# Side-chain choices in a minibinder against a Pseudomonas toxin

The target was a Pseudomonas protein from a toxin family found in toxin-antitoxin systems. Its binding site spanned a set of strands and the neighbouring helices and loops, mixing aromatic surfaces with positively charged lysines and arginines.

Target sequence: MDILTPSRFDDAAILYPNDKAGLDRCLRILRMARPKVFADLQKLFGAHGIDLFKPRAAAHWVVIDVGGNNLRVIGGVNFTRQKFYVKHIYTHADYDVANAWYASNKGVKR

The binder was an 82-residue helical protein that met this site with its third and fourth helices and the loop between them.

Starting binder sequence: QELSPEQREILRRAKAVARELQRAESRAVRDAIAGSAPALALFIAVEALYSPLLSGDYPDEDVIDVDEVSDILWEAYFRRLQ

The predicted pose of the binder on its target:
């Protein structure tokens, strides 16, 4: 897919250098992927490596586990245009705070 | 597709707040701007733009523009939550 804002992977690799290999692998898979549906992404990352980001599932936001669950990549997928929008790359702790906020704030709809 | 006049107004106002946040000389000033009711309302409104932009057929420039503004507002707000 065409990856928008890929610099967030570079920034995360600087902040979390032990996760650089996992981040590079994730970005490489996303660039090569041509998914038609979410299940195609599950085949690439495994059923435990990717899930829908529940607060924004209708907009096809996804969560990808990186570095043995150290980091979570949050992004939006446009299947028709073959684009992936990198939104956040968080630790598990920061992900829980962000997820709670997104779950409480329905401003994405409309 | 093009942004609506309402969506462009939200984006214009949000860019003004983002510029103020980027010009802020201290964390205390950034927190005061981000914690204001107008800034929070604009952040919520900008986050509401994502669903139609990500799932639609908008120019990449418009989607990136919204994303950059959202990131500045989110990071200022998110730091206050922590």
């Amino acid at each position: 897919m065409d990856i928008l804002t890929p610099s967030r992977f570079d920034d995360a690799a600087i902040l979390y250098p032990n996760d650089k290999a996992g981040l590079d692998r994730c970005l490489r898979i996303l660039r090569m992927a041509r998914p038609k549906v979410f299940a195609d992404l599950q085949k690439l990352f495994g059923a435990h490596g990717i899930d829908l980001f529940k607060p924004r599932a209708a907009a096809h936001w996804v969560v990808i586990d990186v570095g043995g669950n150290n980091l979570r990549v949050i992004g939006g997928v446009n299947f028709t245009r073959q684009k992936f929008y990198v939104k956040h790359i968080y630790t598990h702790a920061d992900y829980d705070v962000a997820n709670a906020w997104y779950a409480s704030n329905k401003g994405v709809k409309r | 597709q093009e942004l609506s006049p309402e969506q462009r107004e939200i984006l214009r106002r949000a860019k003004a707040v983002a510029r103020e946040l980027q010009r802020a000389e201290s964390r205390a000033v950034r927190d005061a701007i981000a914690g204001s009711a107008p800034a929070l309302a604009l952040f919520i409104a900008v986050e509401a733009l994502y669903s139609p932009l990500l799932s639609g057929d908008y120019p990449d420039e418009d989607v990136i523009d919204v994303d950059e503004v959202s990131d500045i507002l989110w990071e200022a707000y998110f730091r206050r939550l922590q």

All structures and effects on binding described here were predicted by computer, and none was measured at the bench. Each step made one or two replacements in the parent, meaning the best design up to that point, and was judged against it.

## Helix 3 and the target's strands

The first step, Y50->E, was predicted to be severely damaging. The binder's tyrosine had rested against target W61 and K87, and with glutamate the binder could not be placed reliably. Although an acid might seem a natural partner for lysine, this spot probably needed a ring to cover the tryptophan and the lysine's hydrocarbon stem.

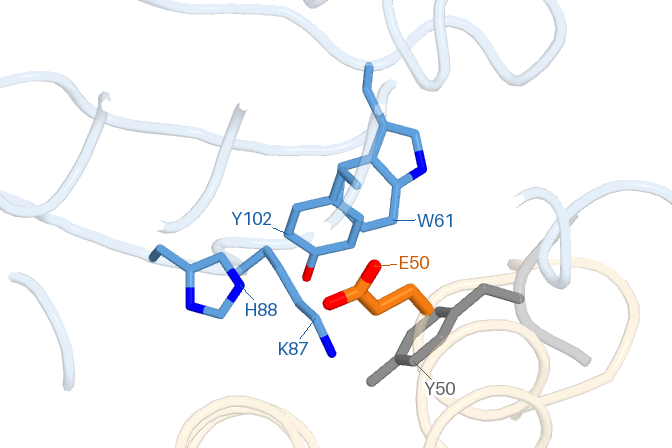
Y50->E laid onto the parent's pose near target W61, K87, H88 and Y102, with the old side chain gray, the new one orange and target residues blue. Throughout, dashed lines are the polar contacts of just the one model drawn; a bond that most other predictions lack is treated as absent in the text.

With E47->R and L54->Y together, the modelled interaction got weaker. Binder E47 had formed a salt bridge with target K87; arginine instead lay against target Y102, hydrogen-bonded to its backbone, and approached the like charge of target R56. Binder Y54 kept leucine's contacts with target W61, Y85 and N78 and added G76. Charge reversal was a plausible cause, though it was not isolated.

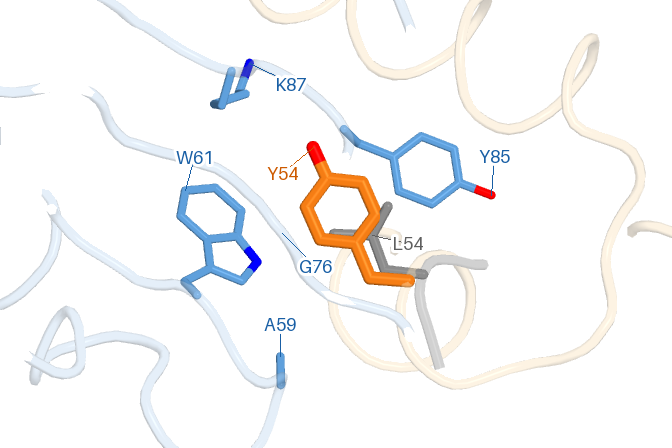
L54->Y among target A59, W61, G76, Y85 and K87.

Pairing L54->I with Y77->N made the modelled interaction much stronger, and both were carried forward. Isoleucine preserved the packing on target W61 and Y85 and the backbone hydrogen bond to N78. Binder N77 only grazed target W101, which the tyrosine had covered and hydrogen-bonded, while binder W74 gained packing on target Y90. These contacts did not readily explain so large a gain, or show which replacement supplied it.

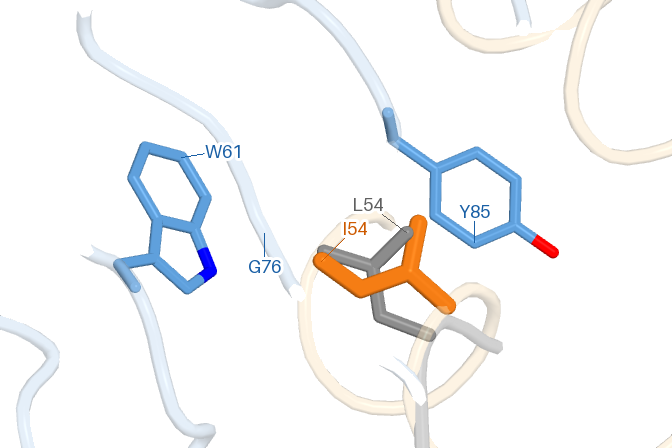
L54->I beside target W61, G76 and Y85.

## Around the target's aromatic helix, its tail and R8

A48->V was predicted to be highly damaging. The binder's alanine had sat against target G107, and the valine variant had no dependable binding pose. A branched side chain may have been too bulky where the binder's helix passed close to the target's tail.

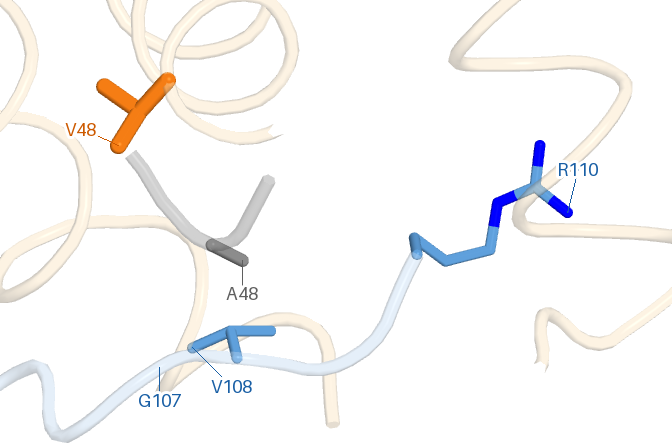
A48->V superimposed on the parent's pose, with target G107, V108 and R110.

The next step combined V46->S with W74->Y, and the modelled interaction became far weaker. Binder V46 had made no lasting target contact, whereas W74 had nestled among target H88, Y90, A98, W101 and Y102, hydrogen-bonding to Y90. No trustworthy complex emerged. Serine might have destabilised helix 3, or the tyrosine hydroxyl might have suited the pocket poorly.

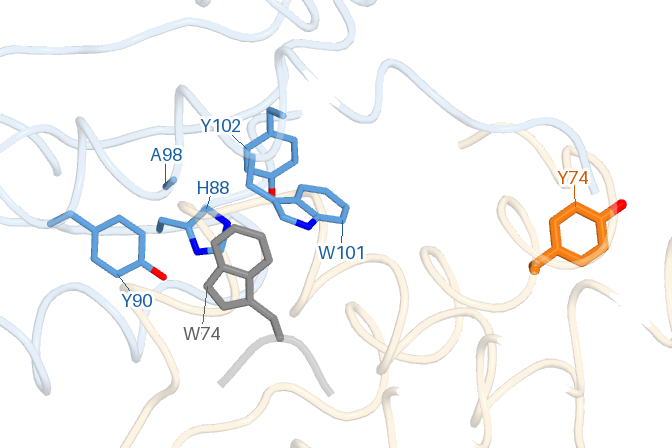
W74->Y laid onto the parent's pose among target H88, Y90, A98, W101 and Y102.

F43->L with D71->H was predicted to be strongly advantageous, and this variant became the parent. Leucine lay on target W101 as phenylalanine had, while histidine traded aspartate's salt bridge with target R8 for packing against it. Binder I44 also gained contact with target W101 and N105, and binder E47 with target Y102. The smaller leucine may have let helix 3 settle closer, but the credit belonged to the pair.

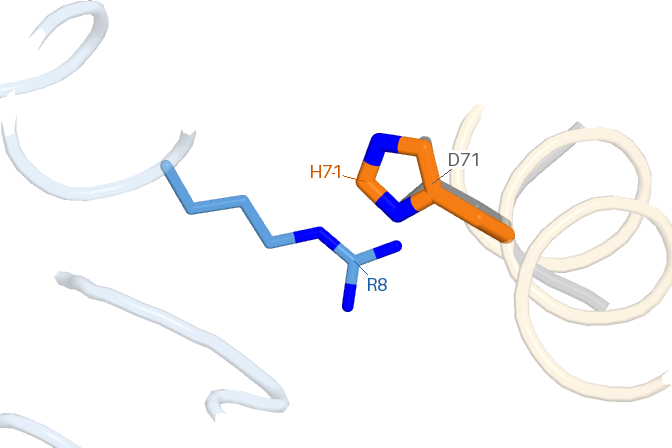
D71->H next to target R8.

Making E47->R and F78->A together weakened the modelled interaction greatly, leaving the binder's placement uncertain. In the parent, E47 had paired with target K87, touched W101 and Y102, and hydrogen-bonded to the latter. Binder F78 had covered target Y90, D94, V97 and A98. Reversing a charge beside a lysine and removing a broad hydrophobic contact could each have been costly.

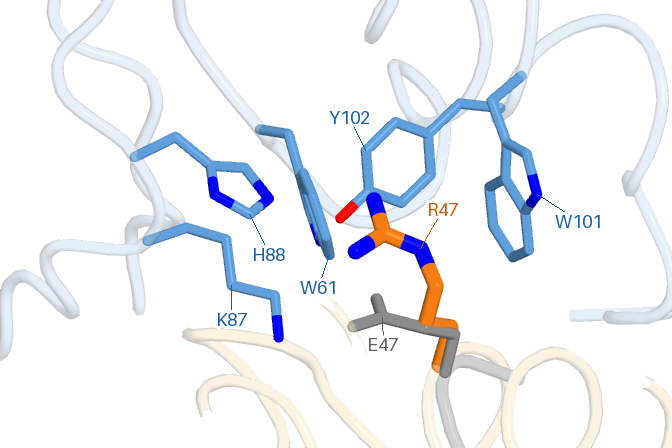
E47->R overlaid on the parent's pose, with target W61, K87, H88, W101 and Y102.

When E47->R was combined with H71->R, the predicted effect was severely damaging. No convincing pose remained to compare with the parent's, in which E47 paired with target K87 and H71 leaned on target R8. Both arginines would have faced positive charges, so repulsion was a reasonable inference. Every variant carrying E47->R fared worse, although it was never tried alone.

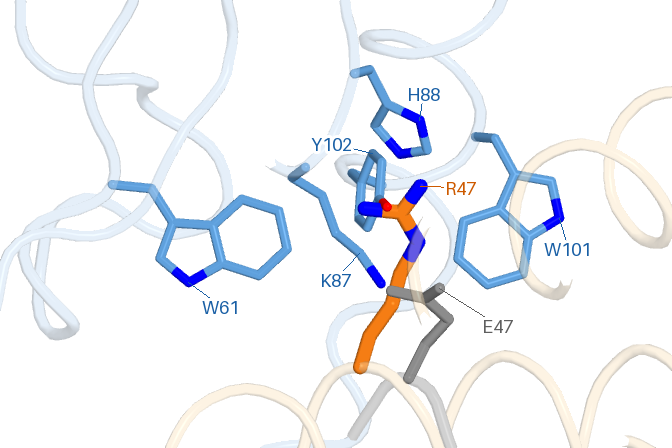
E47->R placed on the parent's pose near target W61, K87, H88, W101 and Y102.

W74->F alone was predicted to be tolerated, with essentially no change, so the parent kept tryptophan. Phenylalanine retained the packing on target H88, A98, W101 and Y102 and rested against Y90 without the hydrogen bond. Elsewhere, binder R79 gained a salt bridge with target D94, and binder I44 slipped off target W101. Tryptophan's size and hydrogen bond thus seemed dispensable, pointing to the hydroxyl or V46->S as the trouble in the earlier tyrosine variant.

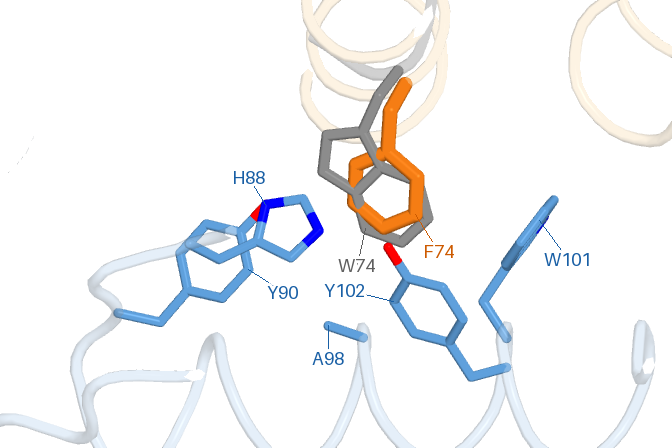
W74->F surrounded by target H88, Y90, A98, W101 and Y102.

## Polar contacts along the helices and connecting loop

After D67->L, the modelled interaction was much weaker. The binder's aspartate had formed salt bridges with target R8 and K87 and a hydrogen bond with T5. Leucine touched target T5 and Y85 and made a backbone hydrogen bond to R8, while binder E47 lost its packing on target W101. Hydrophobic contact apparently could not substitute for a negative charge between basic side chains.

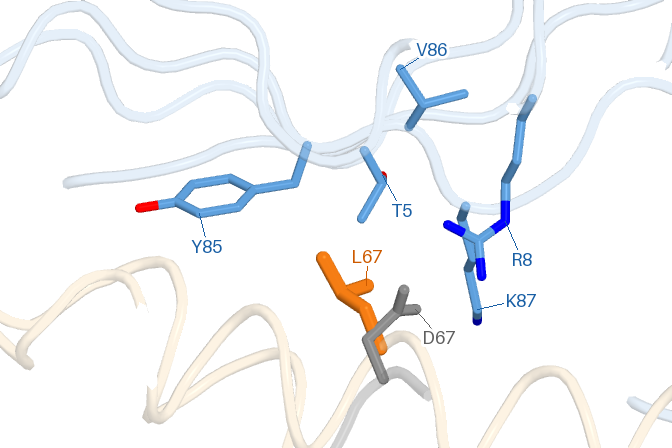
D67->L with target T5, R8, Y85, V86 and K87.

A48->F together with D57->A was predicted to be very damaging, and the binder adopted a different pose. Its A48 had brushed target G107 and V108, whereas phenylalanine only skimmed K106. Binder D57 had lain against target R81 in a salt bridge, and alanine found no consistent partner. Crowding at position 48 would fit the valine result, but the missing charge may also have mattered.

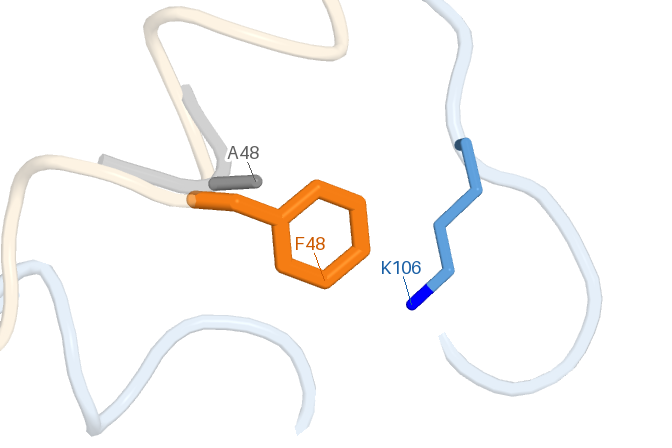
A48->F near target K106, with the old binder laid onto the new pose.

The pair D57->P and F78->Y left the modelled interaction far weaker and also changed the pose. Proline gave up the salt bridge to target R81. The binder's ring at 78 moved from target Y90, D94, V97 and A98 to R8, H88 and V108. Proline may have constrained the loop, or the added hydroxyl may have fitted the original patch badly.

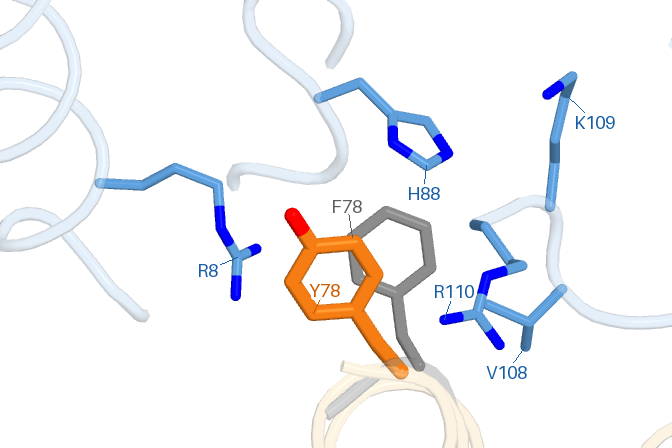
F78->Y with target R8, H88, V108, K109 and R110, the old binder superimposed on the new pose.

For I44->H with E47->A, the prediction was heavily damaging. Binder I44 had touched target W101 and N105; histidine kept only N105, adding a hydrogen bond to it. Alanine at 47 still met target W101 but lost the salt bridge to K87 and the contacts with Y102. Binder S51 also lost its hydrogen bond to target W61. Since no arginine was introduced here, the result suggested that glutamate itself was useful, though histidine could have shared the blame.

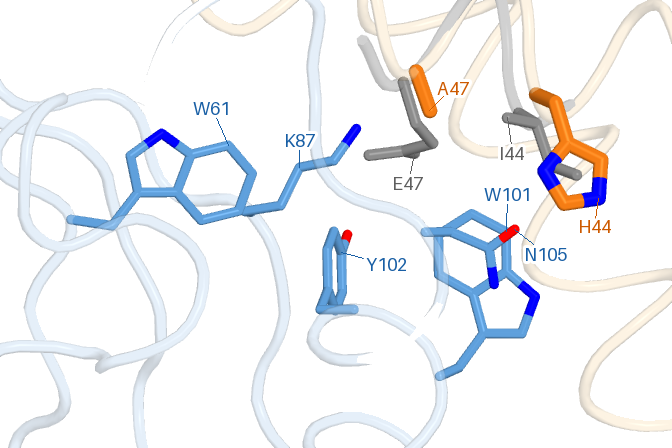
E47->A and I44->H beside target W61, K87, W101, Y102 and N105.

Introducing G56->N and D67->Y made the modelled interaction much weaker. Binder position 56 kept its backbone hydrogen bond to target N78. Tyrosine spread over target T5, R8, V86 and K87, hydrogen-bonding to R8 and the K87 backbone, but aspartate's salt bridges vanished, as did that between binder D60 and target R81. As with leucine, extra packing seemed a poor exchange for charge, although a cost from G56->N could not be excluded.

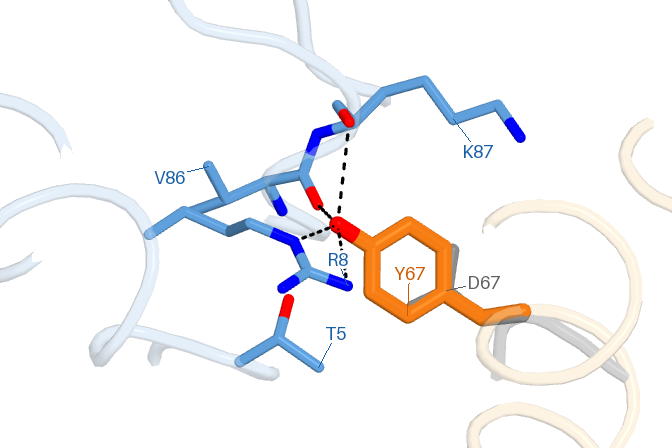
D67->Y against target T5, R8, V86 and K87.

## The rim of the interface

P52->E was predicted to be advantageous and was adopted into the parent. The binder's proline had made no persistent target contact, whereas glutamate lay along target R110 and formed a salt bridge with it. Binder S51 gained packing on target W61, while binder I54 lost contact with target G76. The new charge pair probably helped, and removing a proline may also have steadied helix 3.

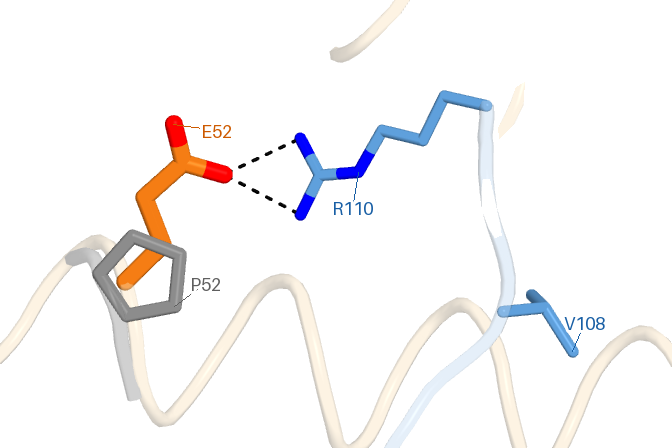
P52->E near target V108 and R110.

With I10->N and L43->Y, the modelled interaction got far weaker, and no reliable arrangement was found. Binder I10, in helix 1, had no stable contact with the target, so asparagine there might have disturbed the binder's own fold. Binder L43 had rested on target W101, where tyrosine would have restored aromatic bulk and added a hydroxyl. Either replacement could have been responsible.

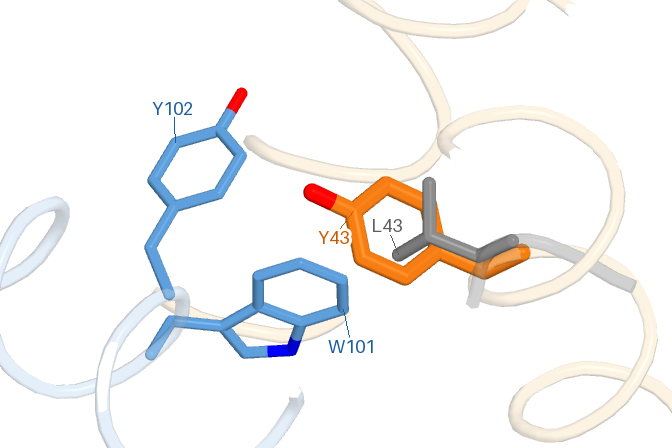
L43->Y laid onto the parent's pose beside target W101 and Y102.

V63->F was predicted to be tolerated, leaving the modelled interaction about the same, and it was not retained. Phenylalanine kept valine's contact with target Y85 and also reached L4. However, binder D60 stopped touching target L4, binder S51 lost its packing on target W61, and binder E52 lost its salt bridge to target R110. The gain and losses may have cancelled.

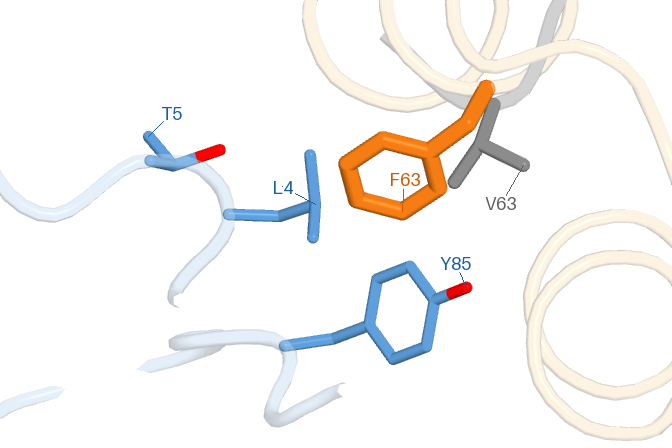
V63->F alongside target L4, T5 and Y85.

## The interface as a whole

The best design carried F43->L, P52->E, L54->I, D71->H and Y77->N. Its interface was predicted with confidence, and its modelled interaction was much stronger than that of the starting binder.

Final binder sequence: QELSPEQREILRRAKAVARELQRAESRAVRDAIAGSAPALALLIAVEALYSELISGDYPDEDVIDVDEVSHILWEANFRRLQ

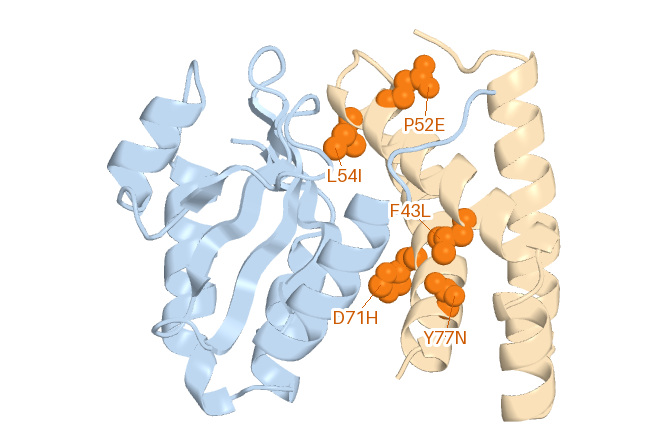
The whole final complex, with the target pale blue, the binder pale orange and side chains that differ from the start as orange spheres.

The predictions favored acidic binder residues facing the target's basic ones. The clearest cases, each isolated by a single replacement, were binder D67 near target R8 and binder E52 against target R110. Paired replacements gave less direct support to binder E47 against target K87 and binder D57 against target R81. Not every salt bridge was needed, since the best design held histidine in place of aspartate at 71.

They also favored aromatic rings at binder positions 50, 74 and 78: tyrosine over target W61 and K87, tryptophan or phenylalanine among target H88, Y90 and W101, and, less certainly, phenylalanine on target V97 and A98. Aliphatic side chains completed the surface, with binder L43 and I44 on target W101 and binder I54 on target W61 and Y85. Binder position 63 accepted valine or phenylalanine, whereas position 48 did best as a small alanine.

The choices to avoid, according to the predictions, were added bulk at binder position 48, an acid in place of the ring at 50, uncharged hydrophobic residues at 67 and, probably, giving up the glutamate at 47.